# Designing a minibinder for dynein light chain roadblock

The target, dynein light chain roadblock from Percomorphaceae: MAGTEHAEVEETLKRIEVHKGVIGTIVVNAEGIPIRTTLDFSTAVQYAGLLRTLTIMARSTVRDIDPQNDLTCLRIRSKKHEILVAPENDFLLIVIQNPCE

The starting binder, 92 residues long: DEEEEELSEEERELFERFSEFLQALAKAKGLEDLEISYDEEGNTYILTFDDKTYRFKSLLALAAFLILYLLGAADEEGVFEVEVYTERRPDQ

The site combines a helical face, carrying the target's Tyr47, Leu50, Leu54 and Met57, with a strand edge running from its Asp70 to Arg77. Binder helices 2 and 3 lie against the face, and binder strand 4 pairs with the edge.

All structures and binding effects here are computed predictions, not measurements. Changes are always in the binder, and each variant is compared with the reference, the best design so far.

## Variant 1

What does Val82Glu/Tyr85Phe mean for target engagement?

Probably no change in predicted engagement. Both positions lie in strand 4. Residue 82 only grazes the target as either Val or Glu. Phe85 keeps the backbone hydrogen bonds to target Thr72 and Cys73, which need no side-chain hydroxyl, and adds packing on target Arg75. Binder Val84 loses contact with target Leu74. The starting design remains the reference.

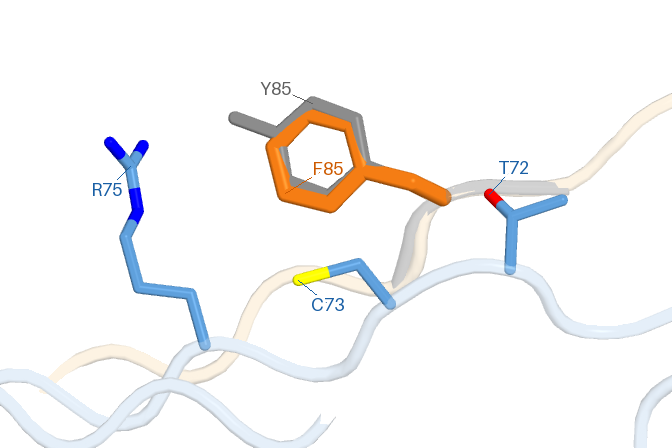
Tyr85Phe beside target Thr72, Cys73 and Arg75, with the old side chain gray, the new one orange and target residues blue. Dashes in these pictures mark polar contacts in a single prediction; some don't hold up in repeat predictions, and the text doesn't count them.

## Variant 2

Is Ala64His/Thr86Ile a gain, a loss or a wash?

A large predicted loss. In the reference, Ala64 of helix 3 sits against target Leu54, and Thr86 of strand 4 against target Val62 and Asp70. The variant cannot be placed reliably on the target. A bulkier, polar histidine may not fit alanine's space, but its effect is not separated from that of Ile86.

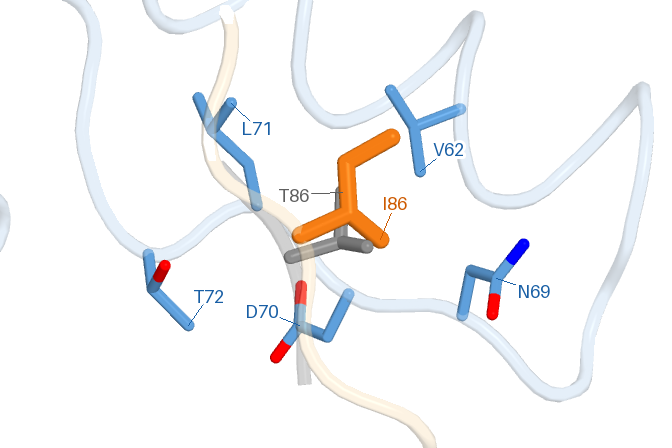
Thr86Ile near target Val62, Asp70 and Thr72.

## Variant 3

How does Phe18Val/Asp75Arg/Glu87Tyr/Arg88Tyr affect complex formation?

Complex formation is predicted to be strongly disfavored. No dependable complex emerges, so the old contacts are the only clues. Shrinking Phe18 in helix 2 may uncover target Met57, and Asp75Arg puts a positive charge in the loop touching target Lys79. The tyrosines replace strand residues that rest on target Thr72 and Gln68. Any of these could contribute.

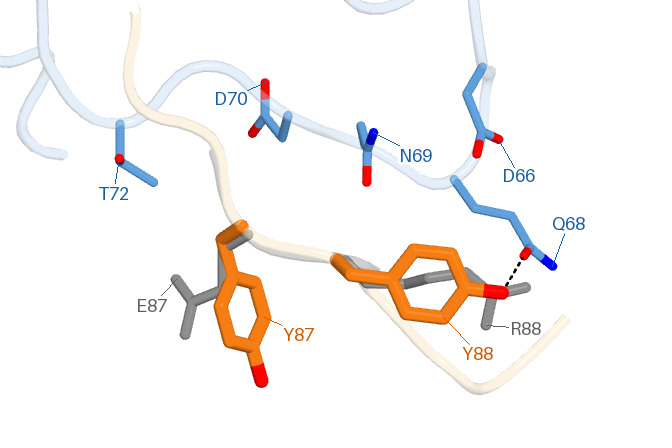
Glu87Tyr/Arg88Tyr near target Gln68, Asp70 and Thr72.

## Variant 4

What does Glu10Leu/Leu25Asp/Leu71Phe/Glu77Met do to affinity?

It sharply reduces predicted affinity, leaving the binding geometry uncertain. Leu25 in helix 2 and Leu71 in helix 3 both cover target Leu50, where aspartate would be costly to bury and phenylalanine might crowd. Loop residue Glu77 also gives up its salt bridge to target Lys79. Any benefit from removing Glu10's charge near target Asp64 appears outweighed.

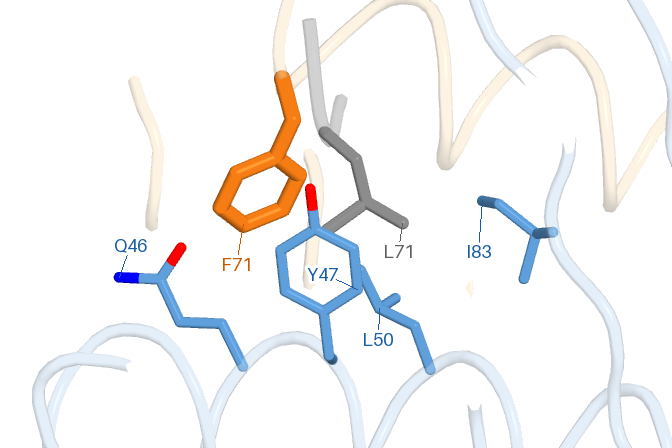
Leu71Phe overlaid on the reference pose, with target Gln46, Tyr47, Leu50 and Ile83.

## Variant 5

Is Leu70Lys/Tyr85Trp harmful or helpful?

Harmful, according to the prediction. Leu70 in helix 3 touches target Leu50, an oily partner that probably suits lysine poorly. Tryptophan could in principle keep Tyr85's backbone bonds, though it needs more room. Without a reliable bound structure, the cause stays open.

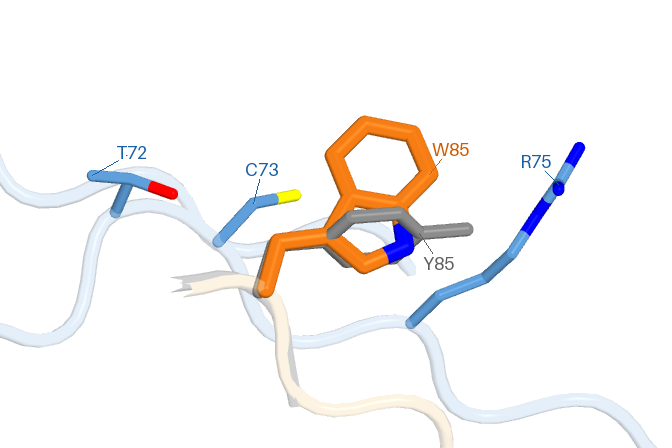
Tyr85Trp beside target Thr72, Cys73 and Arg75.

## Variant 6

Is binding up, down or flat after Leu25Tyr/Ala73Leu?

Predicted binding is up. In helix 2, Tyr25 retains the packing on target Leu50 and adds a hydrogen bond to target Gln46. In the loop after helix 3, Ala73 packs only against target His81, whereas Leu73 also reaches the target's Tyr47 and Ile83, keeping the backbone bond to its Ser78. The polar contact and the fuller hydrophobic packing may both help. This variant becomes the reference.

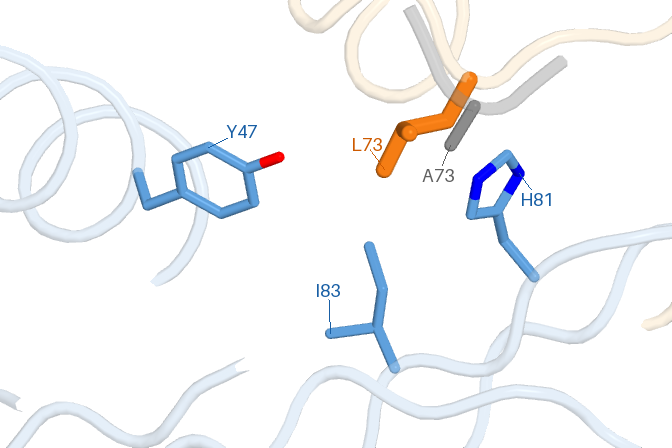
Ala73Leu among target Tyr47, His81 and Ile83.

## Variant 7

What follows for target engagement from Phe21Thr/Glu81Asp/Tyr85Ile?

Modelled engagement stays about the same. In helix 2, Phe21 covers target Leu50 and Thr53, while Thr21 only brushes the latter. New contacts may compensate: binder Phe18 meets target Ile56, and binder Tyr25 bonds to the backbone of target Gly49. Asp81 and Ile85 preserve the strand pairing, although Tyr85's hydrogen bond to target Arg75 goes. The changes are not kept.

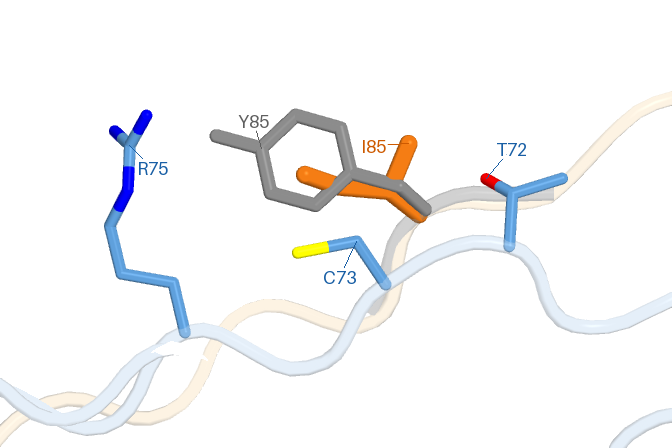
Tyr85Ile beside target Thr72, Cys73 and Arg75.

## Variant 8

How does complex formation respond to Phe21Asn/Leu60Arg/Glu81Tyr/Glu87Pro?

It is predicted to be heavily disfavored, with no trustworthy bound arrangement. Leu60 in helix 3 nestles among target Leu54, Met57 and Ala58, a poor setting for charged arginine. Proline lacks an amide hydrogen and may break residue 87's backbone pairing with target Asp70. Both are plausible causes, though the other changes may contribute.

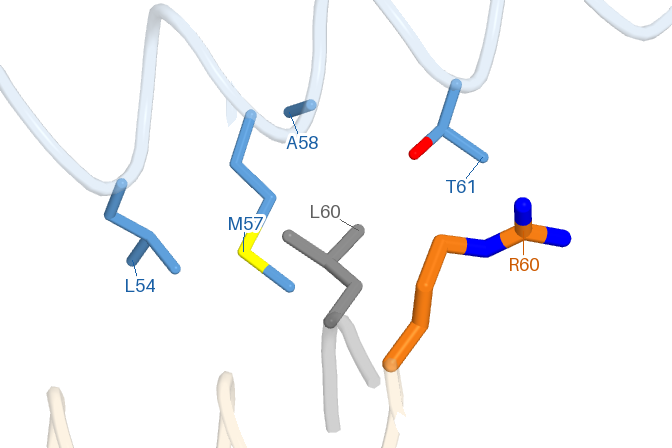
Leu60Arg overlaid on the reference pose, with target Leu54, Met57, Ala58 and Thr61.

## Variant 9

What happens to affinity with Glu11Arg/Phe21Tyr/Glu87Ala?

Computed affinity hardly moves. In helix 2, residue 11 has no lasting target contact either way, and Tyr21 keeps target Thr53 while losing Leu50. Ala87 no longer packs against target Thr72 but still pairs with target Asp70, suggesting that the backbone matters more here than the side chain. The reference stands.

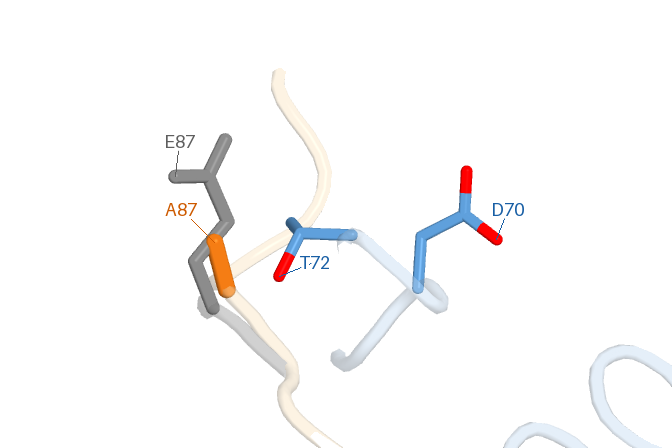
Glu87Ala beside target Asp70 and Thr72.

## Variant 10

Gain, loss or wash for Leu22Val/Glu87Gln?

A predicted wash, so neither change is kept. Leu22 in helix 2 only skims target Leu50, so there is little to lose when valine falls out of reach. Gln87, like alanine, holds the backbone bond to target Asp70 while letting go of target Thr72.

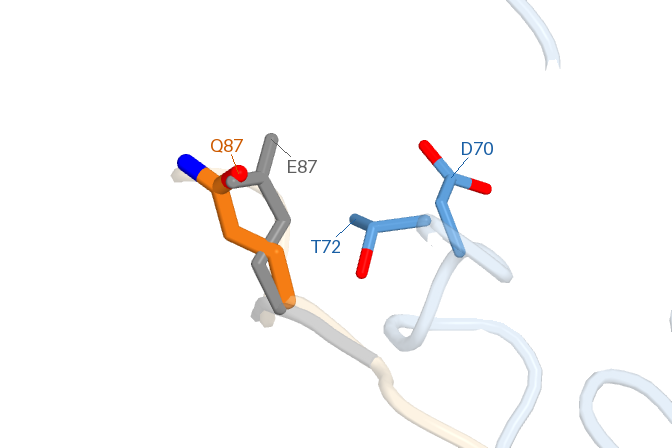
Glu87Gln beside target Asp70 and Thr72.

## Variant 11

Does Leu73Met/Arg89Gln help or harm?

Neither, the prediction suggests. Met73 reaches the same target residues as leucine, Tyr47, His81 and Ile83, so either hydrophobic side chain seems to serve. In the loop after strand 4, Gln89 keeps the backbone bond to target Gln68 and adds packing against it. The reference is unchanged.

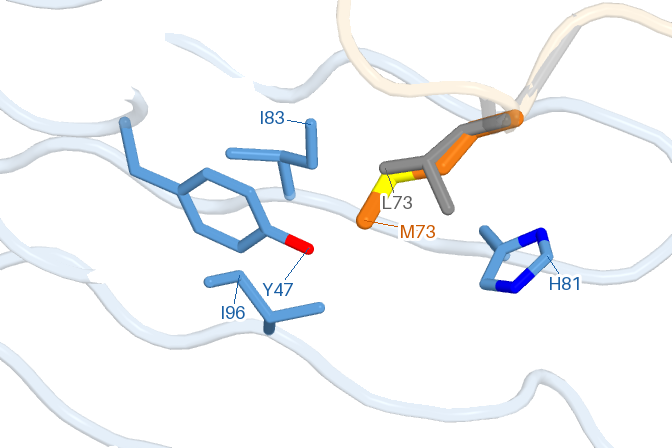
Leu73Met among target Tyr47, His81, Ile83 and Ile96.

## Variant 12

Up, down or flat: where does Ile67Trp/Glu87His take binding?

Far down, as modelled, and the binder finds no convincing placement. Ile67 in helix 3 lies against target Leu50 and Leu54, in the middle of the hydrophobic face, where tryptophan may be too large. Position 87's tolerance of alanine and glutamine makes Trp67 the likelier cause, though histidine is not tested alone.

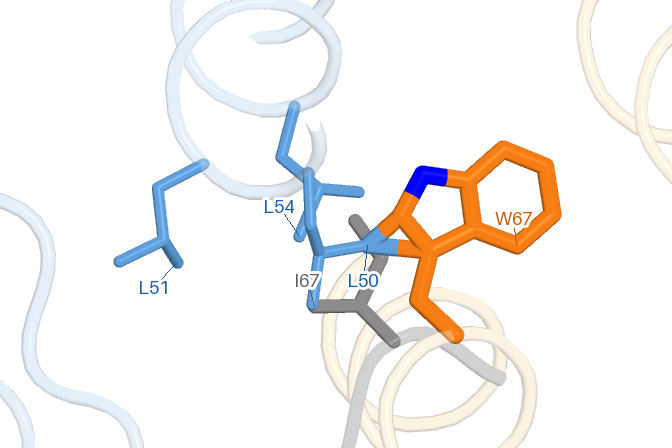
Ile67Trp near target Leu50, Leu51 and Leu54.

## Variant 13

What is the consequence of Phe21Tyr/Leu59Ser/Leu60Glu/Arg88Lys for engagement?

Much weaker engagement is expected, and the new contacts cannot be determined. Leu59 and Leu60 of helix 3 both cover target Met57, so serine and glutamate probably undermine that hydrophobic patch. Lys88 keeps the charge of an arginine that forms a salt bridge with target Asp66, and Tyr21 is tolerated in variant 9, making them less likely causes.

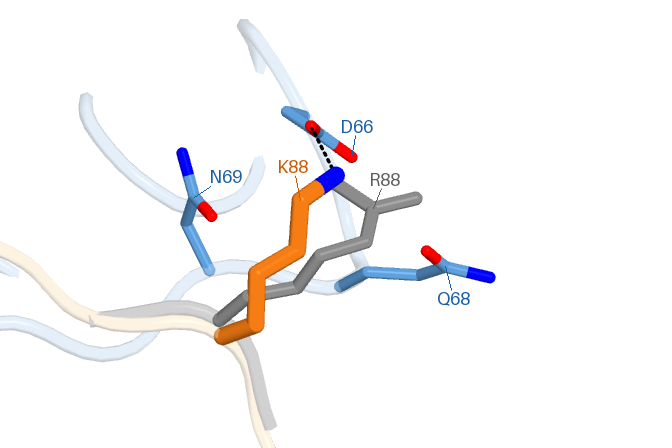
Arg88Lys near target Asp66, Gln68 and Asn69.

## Variant 14

Does Lys29Asn/Glu87Arg come out as a gain, a loss or a wash?

A wash in predicted binding. Asn29 in helix 2 drops a marginal contact with target Gln46. Arg87 keeps glutamate's contacts with target Asp70 and Thr72 despite the reversed charge. Nearby, binder Arg89 gains packing on target Gln68 and Asn69, while binder Arg88 loses its salt bridge. Neither change is carried forward.

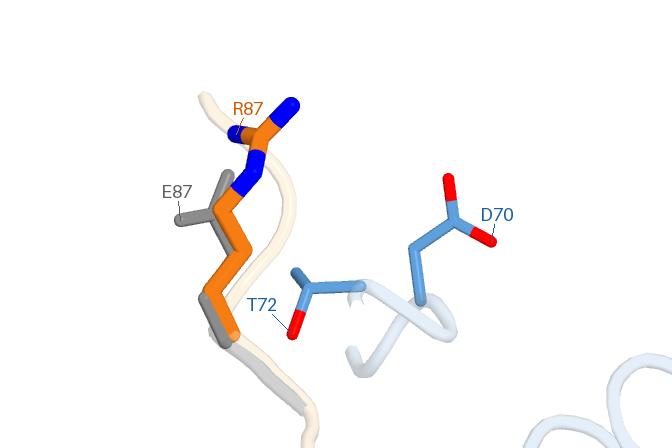
Glu87Arg beside target Asp70 and Thr72.

## Variant 15

What is the effect of Glu10Arg/Leu14Arg/Phe80Val/Glu87Lys on complex formation?

Complex formation is predicted to be favored. In helix 2, Arg10 removes a like charge near target Asp64 while scarcely touching it, and Arg14 trades leucine's packing on target Met57 for a salt bridge to that aspartate. Loop residue Val80 loses phenylalanine's contact with target Ser78, and Lys87 preserves the strand contacts. Better charge matching is a reasonable explanation, though no change is isolated. All four enter the reference.

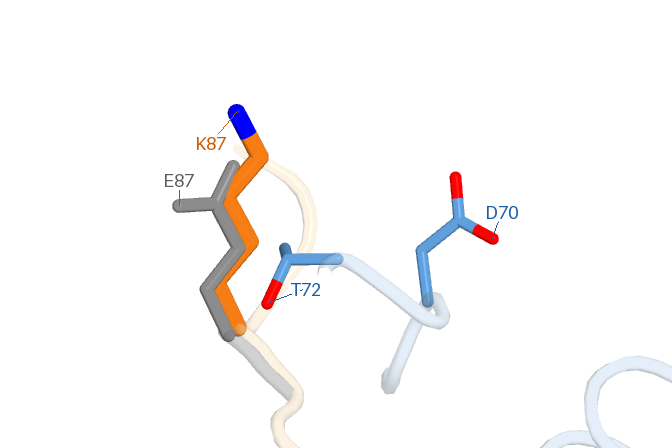
Glu87Lys beside target Asp70 and Thr72.

## Variant 16

What does Lys29Ile/Glu83Asp do to affinity?

It leaves predicted affinity about where it is. Ile29 loses a glancing contact with target Gln46. In strand 4, the shorter Asp83 keeps its backbone bond to target Arg75 but loses the packing and salt bridge, which therefore seem dispensable here. The reference holds.

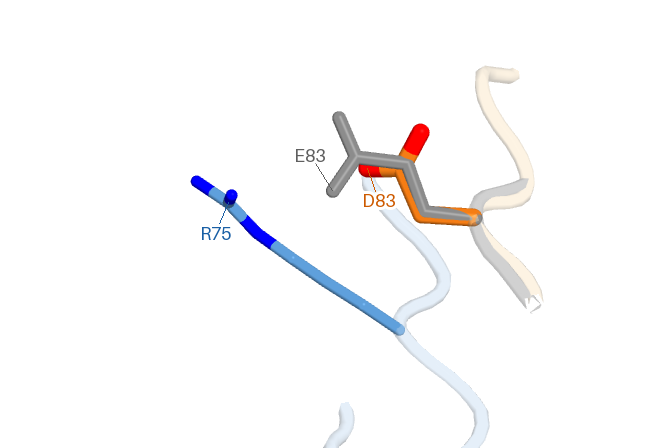
Glu83Asp beside target Arg75.

## Variant 17

Is Asp1Asn/Phe21Thr/Val82Leu helpful or harmful?

Very helpful, by prediction. Residue 1 makes no steady target contact, and Leu82, like valine, only grazes the target strand. Thr21 touches target Met57 in place of Phe21's partners, Leu50 and Thr53. Elsewhere in helix 2, Arg14 gains target Thr61, Leu22 gains target Met57, and Tyr25 hydrogen-bonds to target Thr53, while binder residues 59, 60 and 64 shed some packing.

The smaller residue may let helix 2 settle differently. Yet variant 7 includes Phe21Thr without a gain, so any benefit from it seems to depend on the surrounding sequence. All three changes are kept.

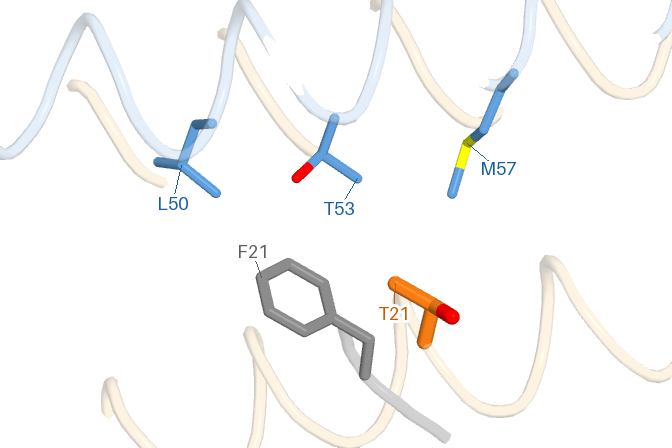
Phe21Thr near target Leu50, Thr53 and Met57.

## What does this target want from a binder?

The best design is variant 17, predicted to bind far better than the start. It carries Asp1Asn/Glu10Arg/Leu14Arg/Phe21Thr/Leu25Tyr/Ala73Leu/Phe80Val/Val82Leu/Glu87Lys.

Its sequence: NEEEEELSERERERFERFSETLQAYAKAKGLEDLEISYDEEGNTYILTFDDKTYRFKSLLALAAFLILYLLGLADEEGVVELEVYTKRRPDQ

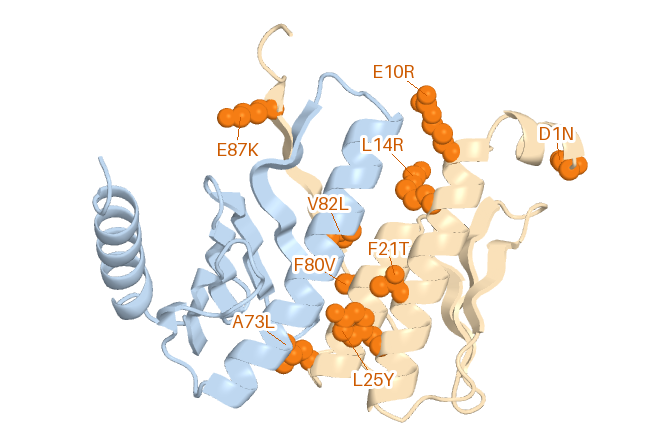
The final complex, with the target pale blue, the binder pale orange and side chains that differ from the start as orange spheres.

The predictions favor hydrophobic side chains at binder positions 18, 60, 67, 70 and 71 over the target's helical face, with leucine or methionine at 73 reaching target Tyr47 and His81. In helix 2, they favor a combination of arginines at 10 and 14 near target Asp64, a small threonine at 21, and a tyrosine at 25 that both packs and hydrogen-bonds.

Along strand 4, they favor intact backbone pairing at binder positions 81, 83, 85 and 87, with some freedom in the side chains. They argue against charged or polar replacements for the helix 3 leucines, aspartate at 25, much bulkier residues at 64 or 67, and proline in the strand, although each warning comes from variants with several changes at once.